# A helical minibinder against ribosomal protein uS17c

The target is small ribosomal subunit protein uS17c from Cyanidiaceae, and the starting design is a 63-residue minibinder that lays two helices across its strands. All structures and binding effects here are computed estimates that have not been tested experimentally.

Target sequence: MKKLLGLVVSCRMQKTVIVEVKTQVKHALYGKRIMKKKRYAVHDPEKKASLGELIWIRTCRPISKTKKWIYDSSANASQSSR

Starting binder: SEYREEIREKLKEQYYILRFLLIMKRDMEEDNKGGEYSEEIFEKVEQYIEQTMEFIRELEALA

The predicted pose of the binder on its target:
Amino acid sequence: MKKLLGLVVSCRMQKTVIVEVKTQVKHALYGKRIMKKKRYAVHDPEKKASLGELIWIRTCRPISKTKKWIYDSSANASQSSR
Amino acid sequence: SEYREEIREKLKEQYYILRFLLIMKRDMEEDNKGGEYSEEIFEKVEQYIEQTMEFIRELEALA
């Protein structure tokens, strides 16, 4: 199960948060490492994620044609998961 | 020594989180010219940076 660290940038959707992830990509021709910004629709049916929260997300069975990620846990020291 | 190893692992995680937050803050400031990010997000990122830095200082004192 693959997990990524992301920042919640939108919580306006029902049971879904938009999470922004940074990945480092090595350019095949130049060998230079660059940061690539990606946004994922992340399933959060219990509304555990809040705006601006740093969270871990993981892959899941597709919930819809475009939603393949789910909330896993909080990455913040100040927010504990029970 | 197991306790020190555990503290060092926590430090590595916190350094990774701090780096992520700093990169995000910089990119958000550059990208937000069109209002893409709310002020609440900027405030929370700032708070997380401060909290992470404080936690790192505590862990370094124990290491």
């Amino acid at each position: 199960m693959k997990k990524l660290l992301g920042l919640v940038v939108s919580c306006r959707m029902q049971k879904t948060v938009i999470v922004e992830v940074k990945t480092q990509v090595k350019h095949a021709l130049y060998g230079k490492r660059i940061m690539k910004k990606k946004r994922y629709a992340v399933h959060d049916p219990e509304k555990k994620a809040s705006l601006g929260e740093l969270i871990w997300i993981r892959t899941c069975r597709p919930i819809s044609k475009t939603k393949k990620w789910i909330y896993d846990s909080s990455a913040n020291a100040s927010q504990s998961s029970r | 020594s197991e306790y020190r190893e555990e503290i060092r692992e926590k430090l590595k995680e916190q350094y990774y989180i701090l780096r992520f937050l700093l990169i995000m803050k910089r990119d958000m400031e550059e990208d937000n010219k069109g209002g893409e990010y709310s002020e609440e997000i900027f405030e929370k990122v700032e708070q997380y940076i401060e909290q992470t830095m404080e936690f790192i200082r505590e862990l370094e004192a124990l290491a």

On the binder's first helix, Tyr16, Ile17, Phe20, Leu21 and Met24 cover a largely nonpolar patch around target Leu5, Leu7, Leu54 and Trp56. The connecting loop forms salt bridges with target Lys37 and Arg39, while the second helix runs past target Val9, Leu51, Gly52 and Asn76.

Substitutions always refer to the binder. Each design is made from, and compared with, the parent sequence, meaning the best so far.

## Design 1

Asp31→Gln, Tyr37→Glu and Lys44→Ser come together. In the loop, Asp31 pairs with target Lys37, and Tyr37 rests on target Val9 while hydrogen-bonding to Glu20 and Arg39. Lys44, on the second helix, meets target Gly52.

Predicted binding is about the same. Glu37 reaches target Arg12 and Leu51, and Ser44 hydrogen-bonds to the Gly52 backbone. These gains may offset the loop's lost bonds, including its salt bridges to Lys37 and Arg39.

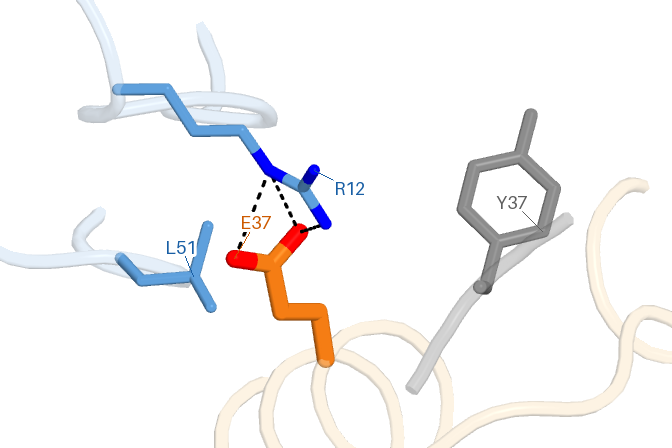
Tyr37→Glu near target Arg12 and Leu51, with the old binder overlaid on the new pose (old side chain gray, new orange, target blue). In every panel, a dashed line is a polar contact in that particular model; a bond that most other predictions lack is treated as absent in the text.

## Design 2

Glu13→Leu replaces a first-helix residue that grazes target Trp56. The modelled interaction holds steady. Leucine also only brushes the ring, so it probably buries little extra surface.

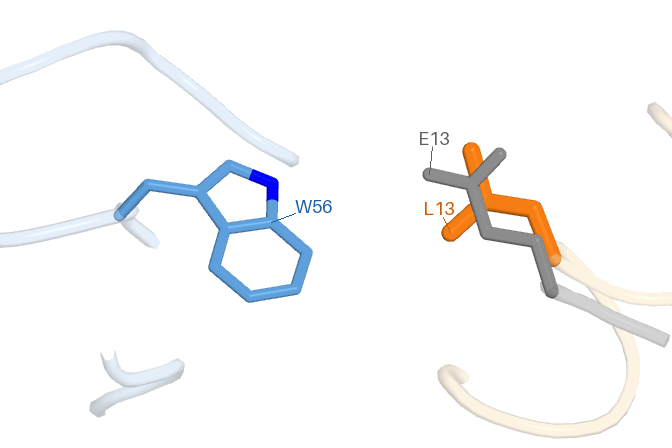
Glu13→Leu beside target Trp56.

## Design 3

This design combines Glu13→Ala, Phe20→Tyr and Lys44→Gly. Phe20 nestles among target Leu5, Gly6, Lys22 and Leu54, while Glu13 skims Trp56 and Lys44 meets Gly52.

It is a poorer predicted binder, with no reliable placement on the target. Burying tyrosine's hydroxyl could be costly, and glycine could loosen the second helix, but their effects cannot be separated.

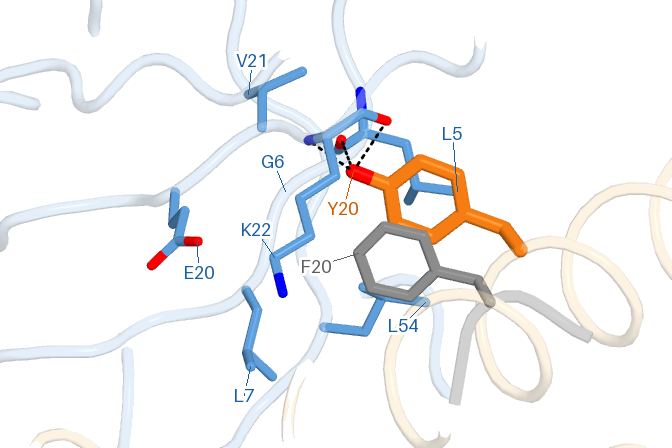
Phe20→Tyr among target Leu5, Gly6, Lys22 and Leu54.

## Design 4

Leu21→Lys accompanies Lys44→Ser and Phe55→Met. Leu21 leans on target Leu54 and Lys44 on Gly52; Phe55, on the second helix, has no consistent partner.

The modelled interaction gets weaker, and the binder's position becomes uncertain. Since Ser44 is tolerated in design 1, suspicion falls on the charge introduced beside nonpolar Leu54.

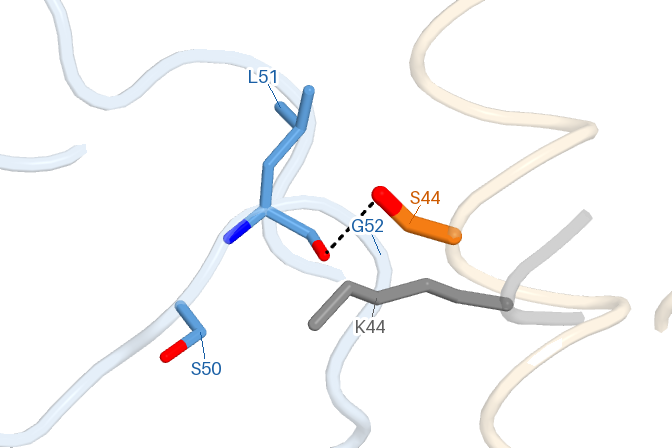
Lys44→Ser near target Ser50, Leu51 and Gly52.

## Design 5

Phe20→Asp puts a short acid in place of the ring lying against target Leu5, Gly6 and Leu54. The result is a far poorer predicted binder without a dependable pose. Aspartate probably leaves a gap, and its charge is expensive to remove from water.

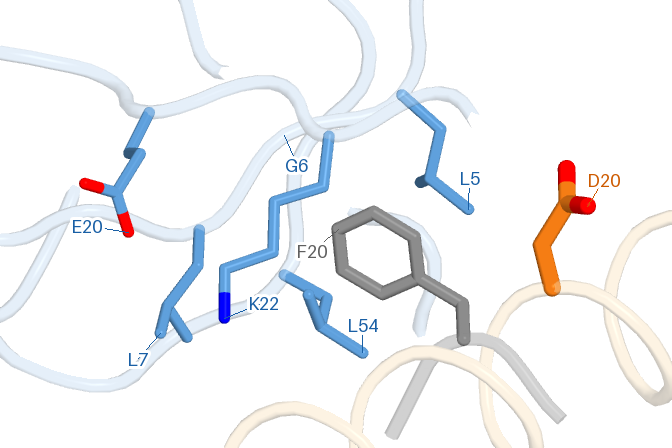
Phe20→Asp with target Leu5, Gly6, Lys22 and Leu54.

## Design 6

Glu43→Arg reverses a second-helix charge that makes no lasting target contact. Predicted binding hardly moves. Arginine finds no partner either, which likely explains the tolerance.

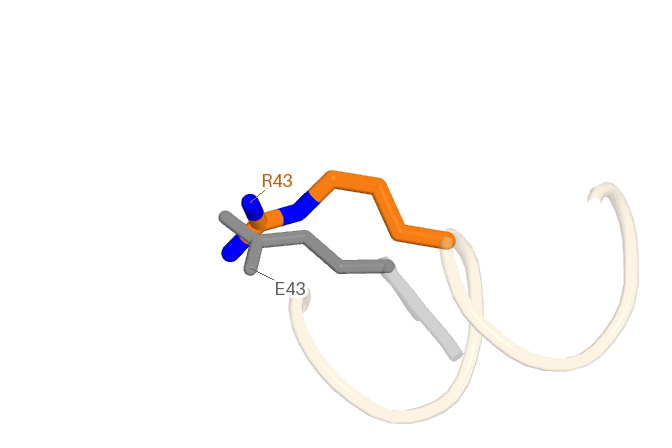
Glu43→Arg, with no target residue near enough to draw.

## Design 7

Phe55→Asp exchanges a ring with no regular target partner for an acid. The modelled interaction is essentially unchanged. Asp55 grazes target Ala77, and binder Ile17 gains contact with Ala75. The contrast with design 5 suggests that the cost of this exchange depends on what the ring covers.

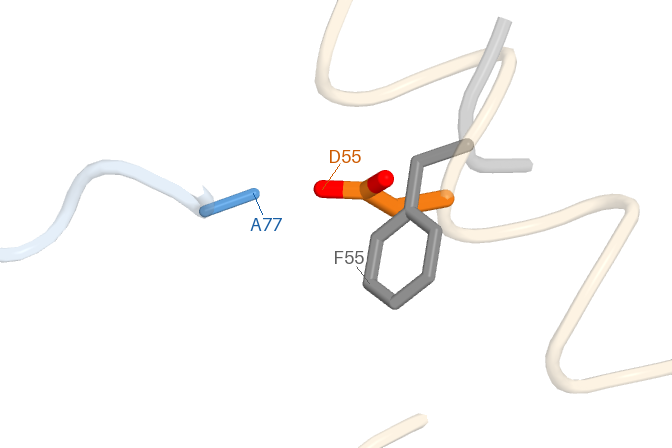
Phe55→Asp near target Ala77.

## Design 8

Val45→Ala trims a second-helix side chain resting on target Leu7. This is a comparable predicted binder. Alanine loses the contact, but binder Met28 settles against Leu7 and Tyr37 hydrogen-bonds to target Lys37, perhaps compensating.

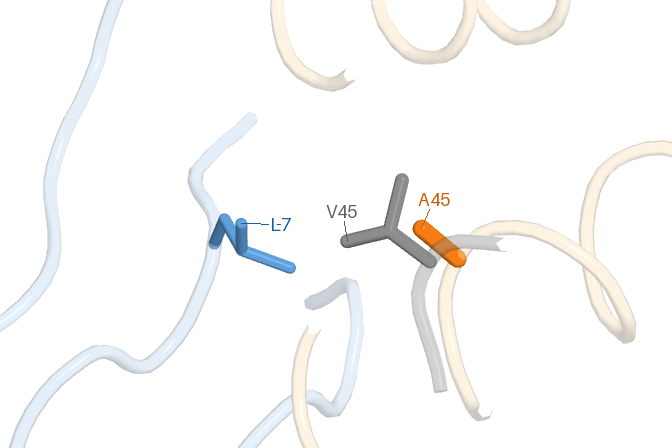
Val45→Ala beside target Leu7.

## Design 9

With Phe20→Arg, a long cation replaces the ring that meets target Leu5, Gly6, Lys22 and Leu54. The modelled interaction weakens, and no clear pose emerges. The loss is smaller than with aspartate, possibly because arginine's hydrocarbon stem offers some packing despite its charged tip.

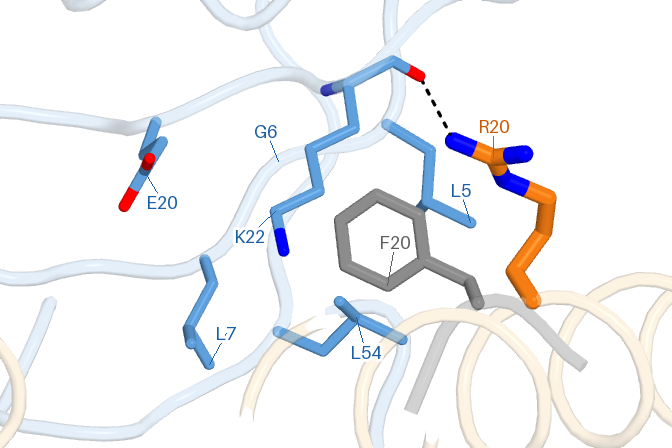
Phe20→Arg among target Leu5, Gly6, Lys22 and Leu54.

## Design 10

Gln51→Asp alters a second-helix residue with no persistent target contact. Predicted binding stays level, presumably because aspartate also remains unengaged. The starting design is still the parent sequence.

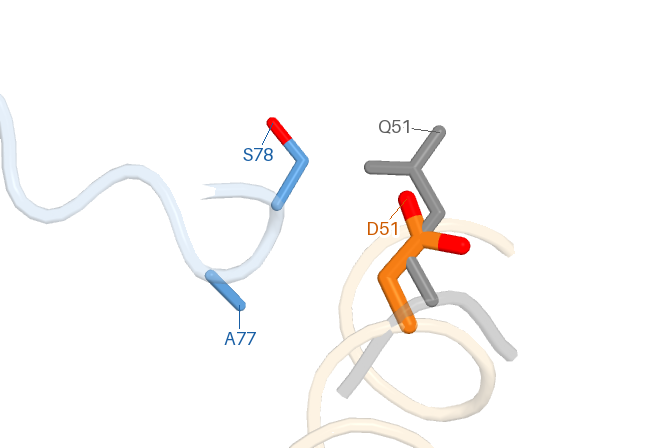
Gln51→Asp near target Ala77 and Ser78.

## Design 11

Met28→Ile changes a residue late in the first helix that lightly touches target Leu7. The design is a better predicted binder and becomes the parent sequence.

Ile28 has no steady partner, but binder Phe20 now also reaches target Leu7 and Val21. Meanwhile, the loop loses its salt bridges to Lys37 and Arg39, and binder Asp27 approaches the like-charged target Glu20. Better seating of Phe20 may outweigh these costs, though the contacts at position 28 do not explain the gain.

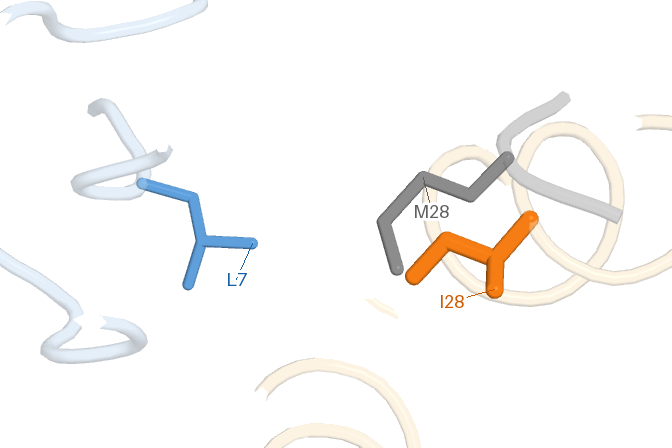
Met28→Ile near target Leu7.

## Design 12

Lys10→Glu, Tyr16→Phe and Ile41→Lys are made at once. Lys10 has no stable target contact, Tyr16 covers target Leu5 and Trp56, and Ile41, on the second helix, sits against Val9 and Leu51.

The modelled interaction gets much weaker, leaving no trustworthy pose. A charge facing nonpolar Val9 and Leu51 is a plausible cause, although Lys41 is not tested alone.

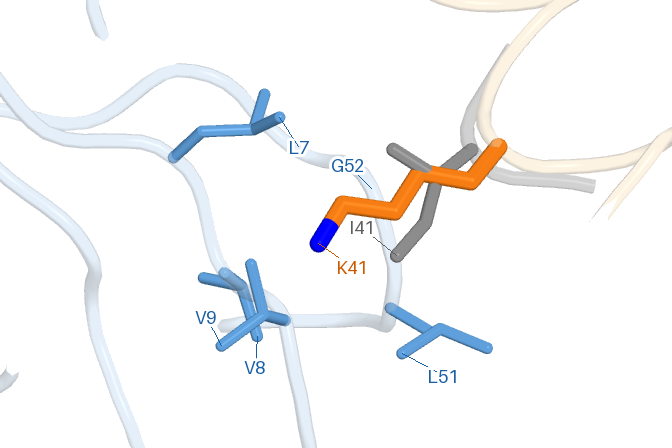
Ile41→Lys near target Val9 and Leu51, with the variant overlaid on the earlier pose.

## Design 13

Here Tyr16→Phe joins Val45→Asn and Tyr48→Asn. Tyr16 contacts target Leu5 and Trp56, and Val45 contacts Leu7. Tyr48 lies along target Glu53, Leu54 and Asn76 and hydrogen-bonds to the Gly52 backbone.

The modelled interaction gets stronger, and all three substitutions enter the parent sequence. Phe16 preserves the ring's packing, while Asn45 only skims Leu7. Asn48 keeps the backbone bond and adds a hydrogen bond to Asn76, so a compact amide may suit this polar spot. Binder Ile17 and Glu40 also gain contact with target Leu54 and Leu51, respectively. No single substitution can be credited, but Phe16 now looks an unlikely cause of design 12's decline.

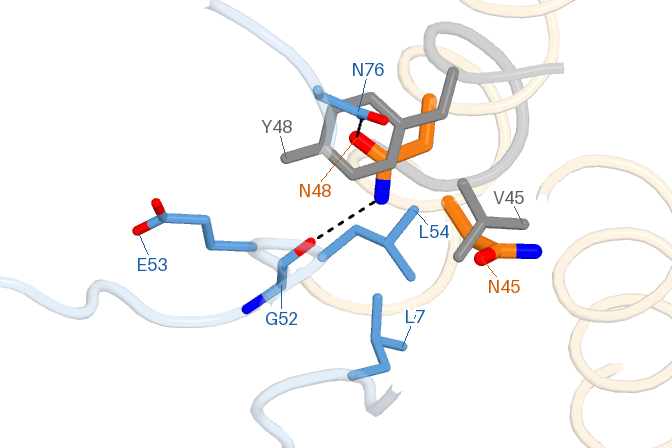
Tyr48→Asn and Val45→Asn with target Leu7, Gly52 and Asn76.

## Design 14

The substitutions are Tyr3→Met, Phe20→Val and Ile41→Gln. Tyr3 lacks a regular partner, Phe20 spans target Leu5 to Leu7, Val21, Lys22 and Leu54, and Ile41 covers Val9 and Leu51.

A far poorer predicted binder results, and its placement is unresolved. Valine may be too small to stand in for the ring, and glutamine too polar to replace isoleucine.

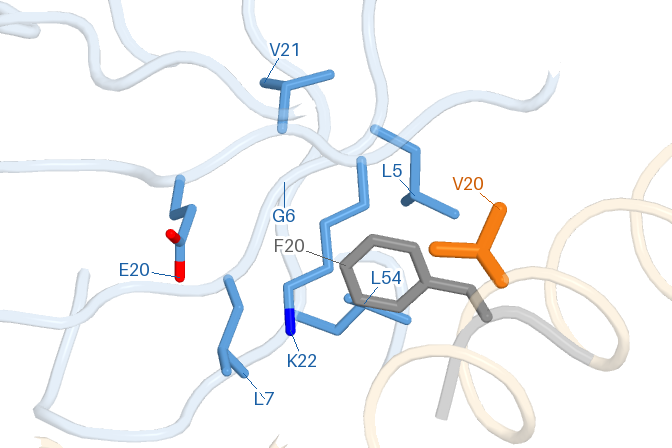
Phe20→Val among target Leu5, Leu7, Val21 and Leu54.

## Design 15

Glu40→Tyr, Asn48→Thr and Phe55→Thr all fall on the second helix. Glu40 touches target Leu51, Asn48 hydrogen-bonds to Gly52 and Asn76, and Phe55 grazes Ser81.

This combination weakens the modelled interaction. Tyr40 still meets Leu51 and Thr55 has no steady partner, while Thr48 loses the hydrogen bonds and merely brushes Asn76. Threonine's shorter reach may be responsible, though the other substitutions could contribute.

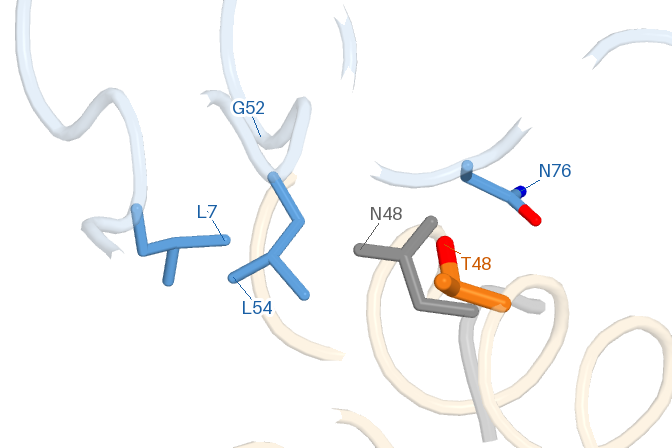
Asn48→Thr near target Gly52 and Asn76.

## Design 16

Gln51→Lys adds a positive charge where glutamine now just reaches target Asn76. Predicted binding is much as before. Lysine makes no lasting contact, again suggesting that position 51 contributes little.

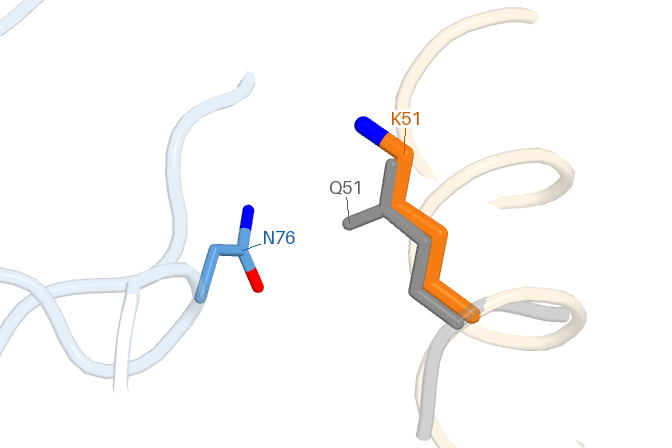
Gln51→Lys near target Asn76.

## Design 17

Leu21→Phe enlarges the side chain resting on target Leu54. The design is a poorer predicted binder. Phe21 reaches both Leu7 and Leu54, but binder Glu13 and Phe16 lose their packing against target Trp56. The extra bulk may lever that part of the helix away.

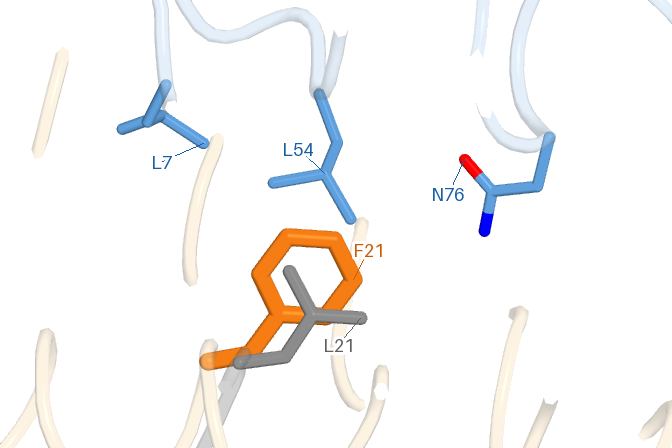
Leu21→Phe with target Leu7, Leu54 and Asn76.

## Design 18

Ile17→Met changes a first-helix residue lying on target Leu5 and Leu54. The modelled interaction strengthens, making this the parent sequence. Met17 retains those contacts and adds target Ala75, probably because its longer, flexible chain reaches beyond branched isoleucine.

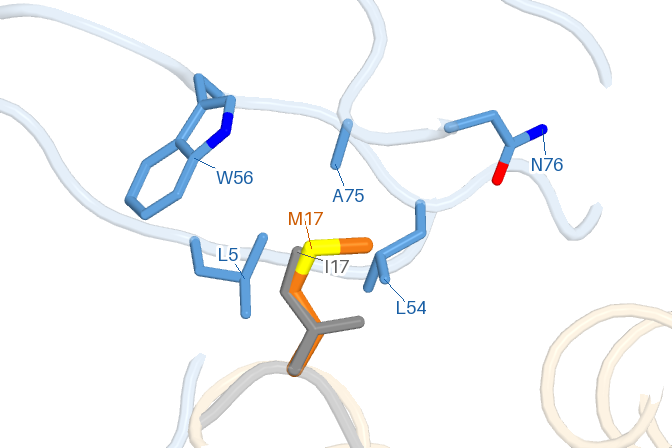
Ile17→Met with target Leu5, Leu54 and Ala75.

## Design 19

Glu13→Tyr is combined with Phe20→Arg and Asn48→Leu. Glu13 rests on target Trp56, Phe20 fills the site around Gly6, and Asn48 bonds to the Gly52 backbone.

The modelled interaction is far weaker, and the binder cannot be placed reliably. Arg20 is unfavorable alone in design 9, and leucine's side chain cannot hydrogen-bond, so both may contribute. The role of Tyr13 is unknown.

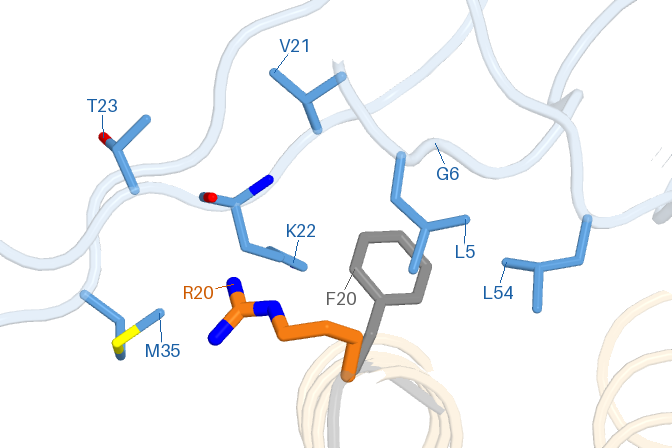
Phe20→Arg near target Leu5, Gly6, Lys22 and Leu54, with the variant overlaid on the earlier pose.

## What the target wants from a binder

Design 18 is the best overall, a far better predicted binder than the start, with a confidently modelled interface. It carries Tyr16→Phe, Ile17→Met, Met28→Ile, Val45→Asn and Tyr48→Asn.

Final binder: SEYREEIREKLKEQYFMLRFLLIMKRDIEEDNKGGEYSEEIFEKNEQNIEQTMEFIRELEALA

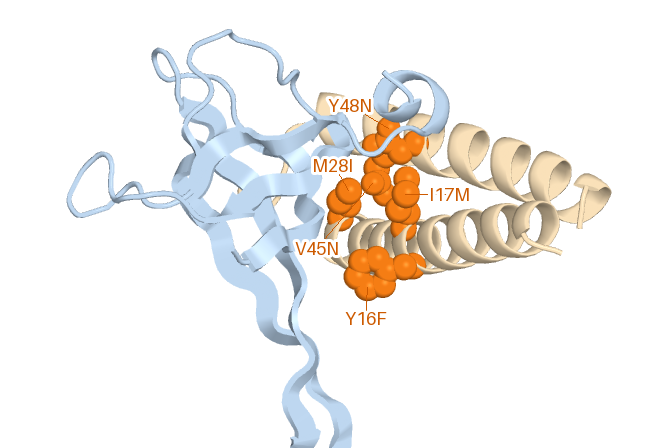
The final complex, with the target pale blue, the binder pale orange and side chains that differ from the start as orange spheres.

The predictions favor a nonpolar first-helix face centered on Phe20, whose ring lies over target Gly6 and the neighboring leucines. Every design that replaces it fares worse. Around it, they favor an aromatic ring at binder position 16 against target Trp56, flexible methionine at 17, and leucine at 21 against target Leu54. Binder Met24 extends this face, and Asp27 pairs with target Lys22, though neither is varied. Isoleucine is preferred at 28, apparently for an indirect reason.

On the second helix, the models favor nonpolar Ile41 against target Val9 and Leu51, and a hydrogen-bond donor such as Asn48 that reaches the target's Gly52 backbone. Both conclusions rest on combined substitutions. Binder positions 13, 43, 45, 51 and 55 tolerate the single substitutions tried, and the loop's original salt bridges appear dispensable.

The predictions argue most directly against charge at position 20 and a bulky ring at 21. More tentatively, they disfavor a smaller or hydroxyl-bearing residue at 20, charge at 21, polar residues at 41, and losing the hydrogen bond at 48.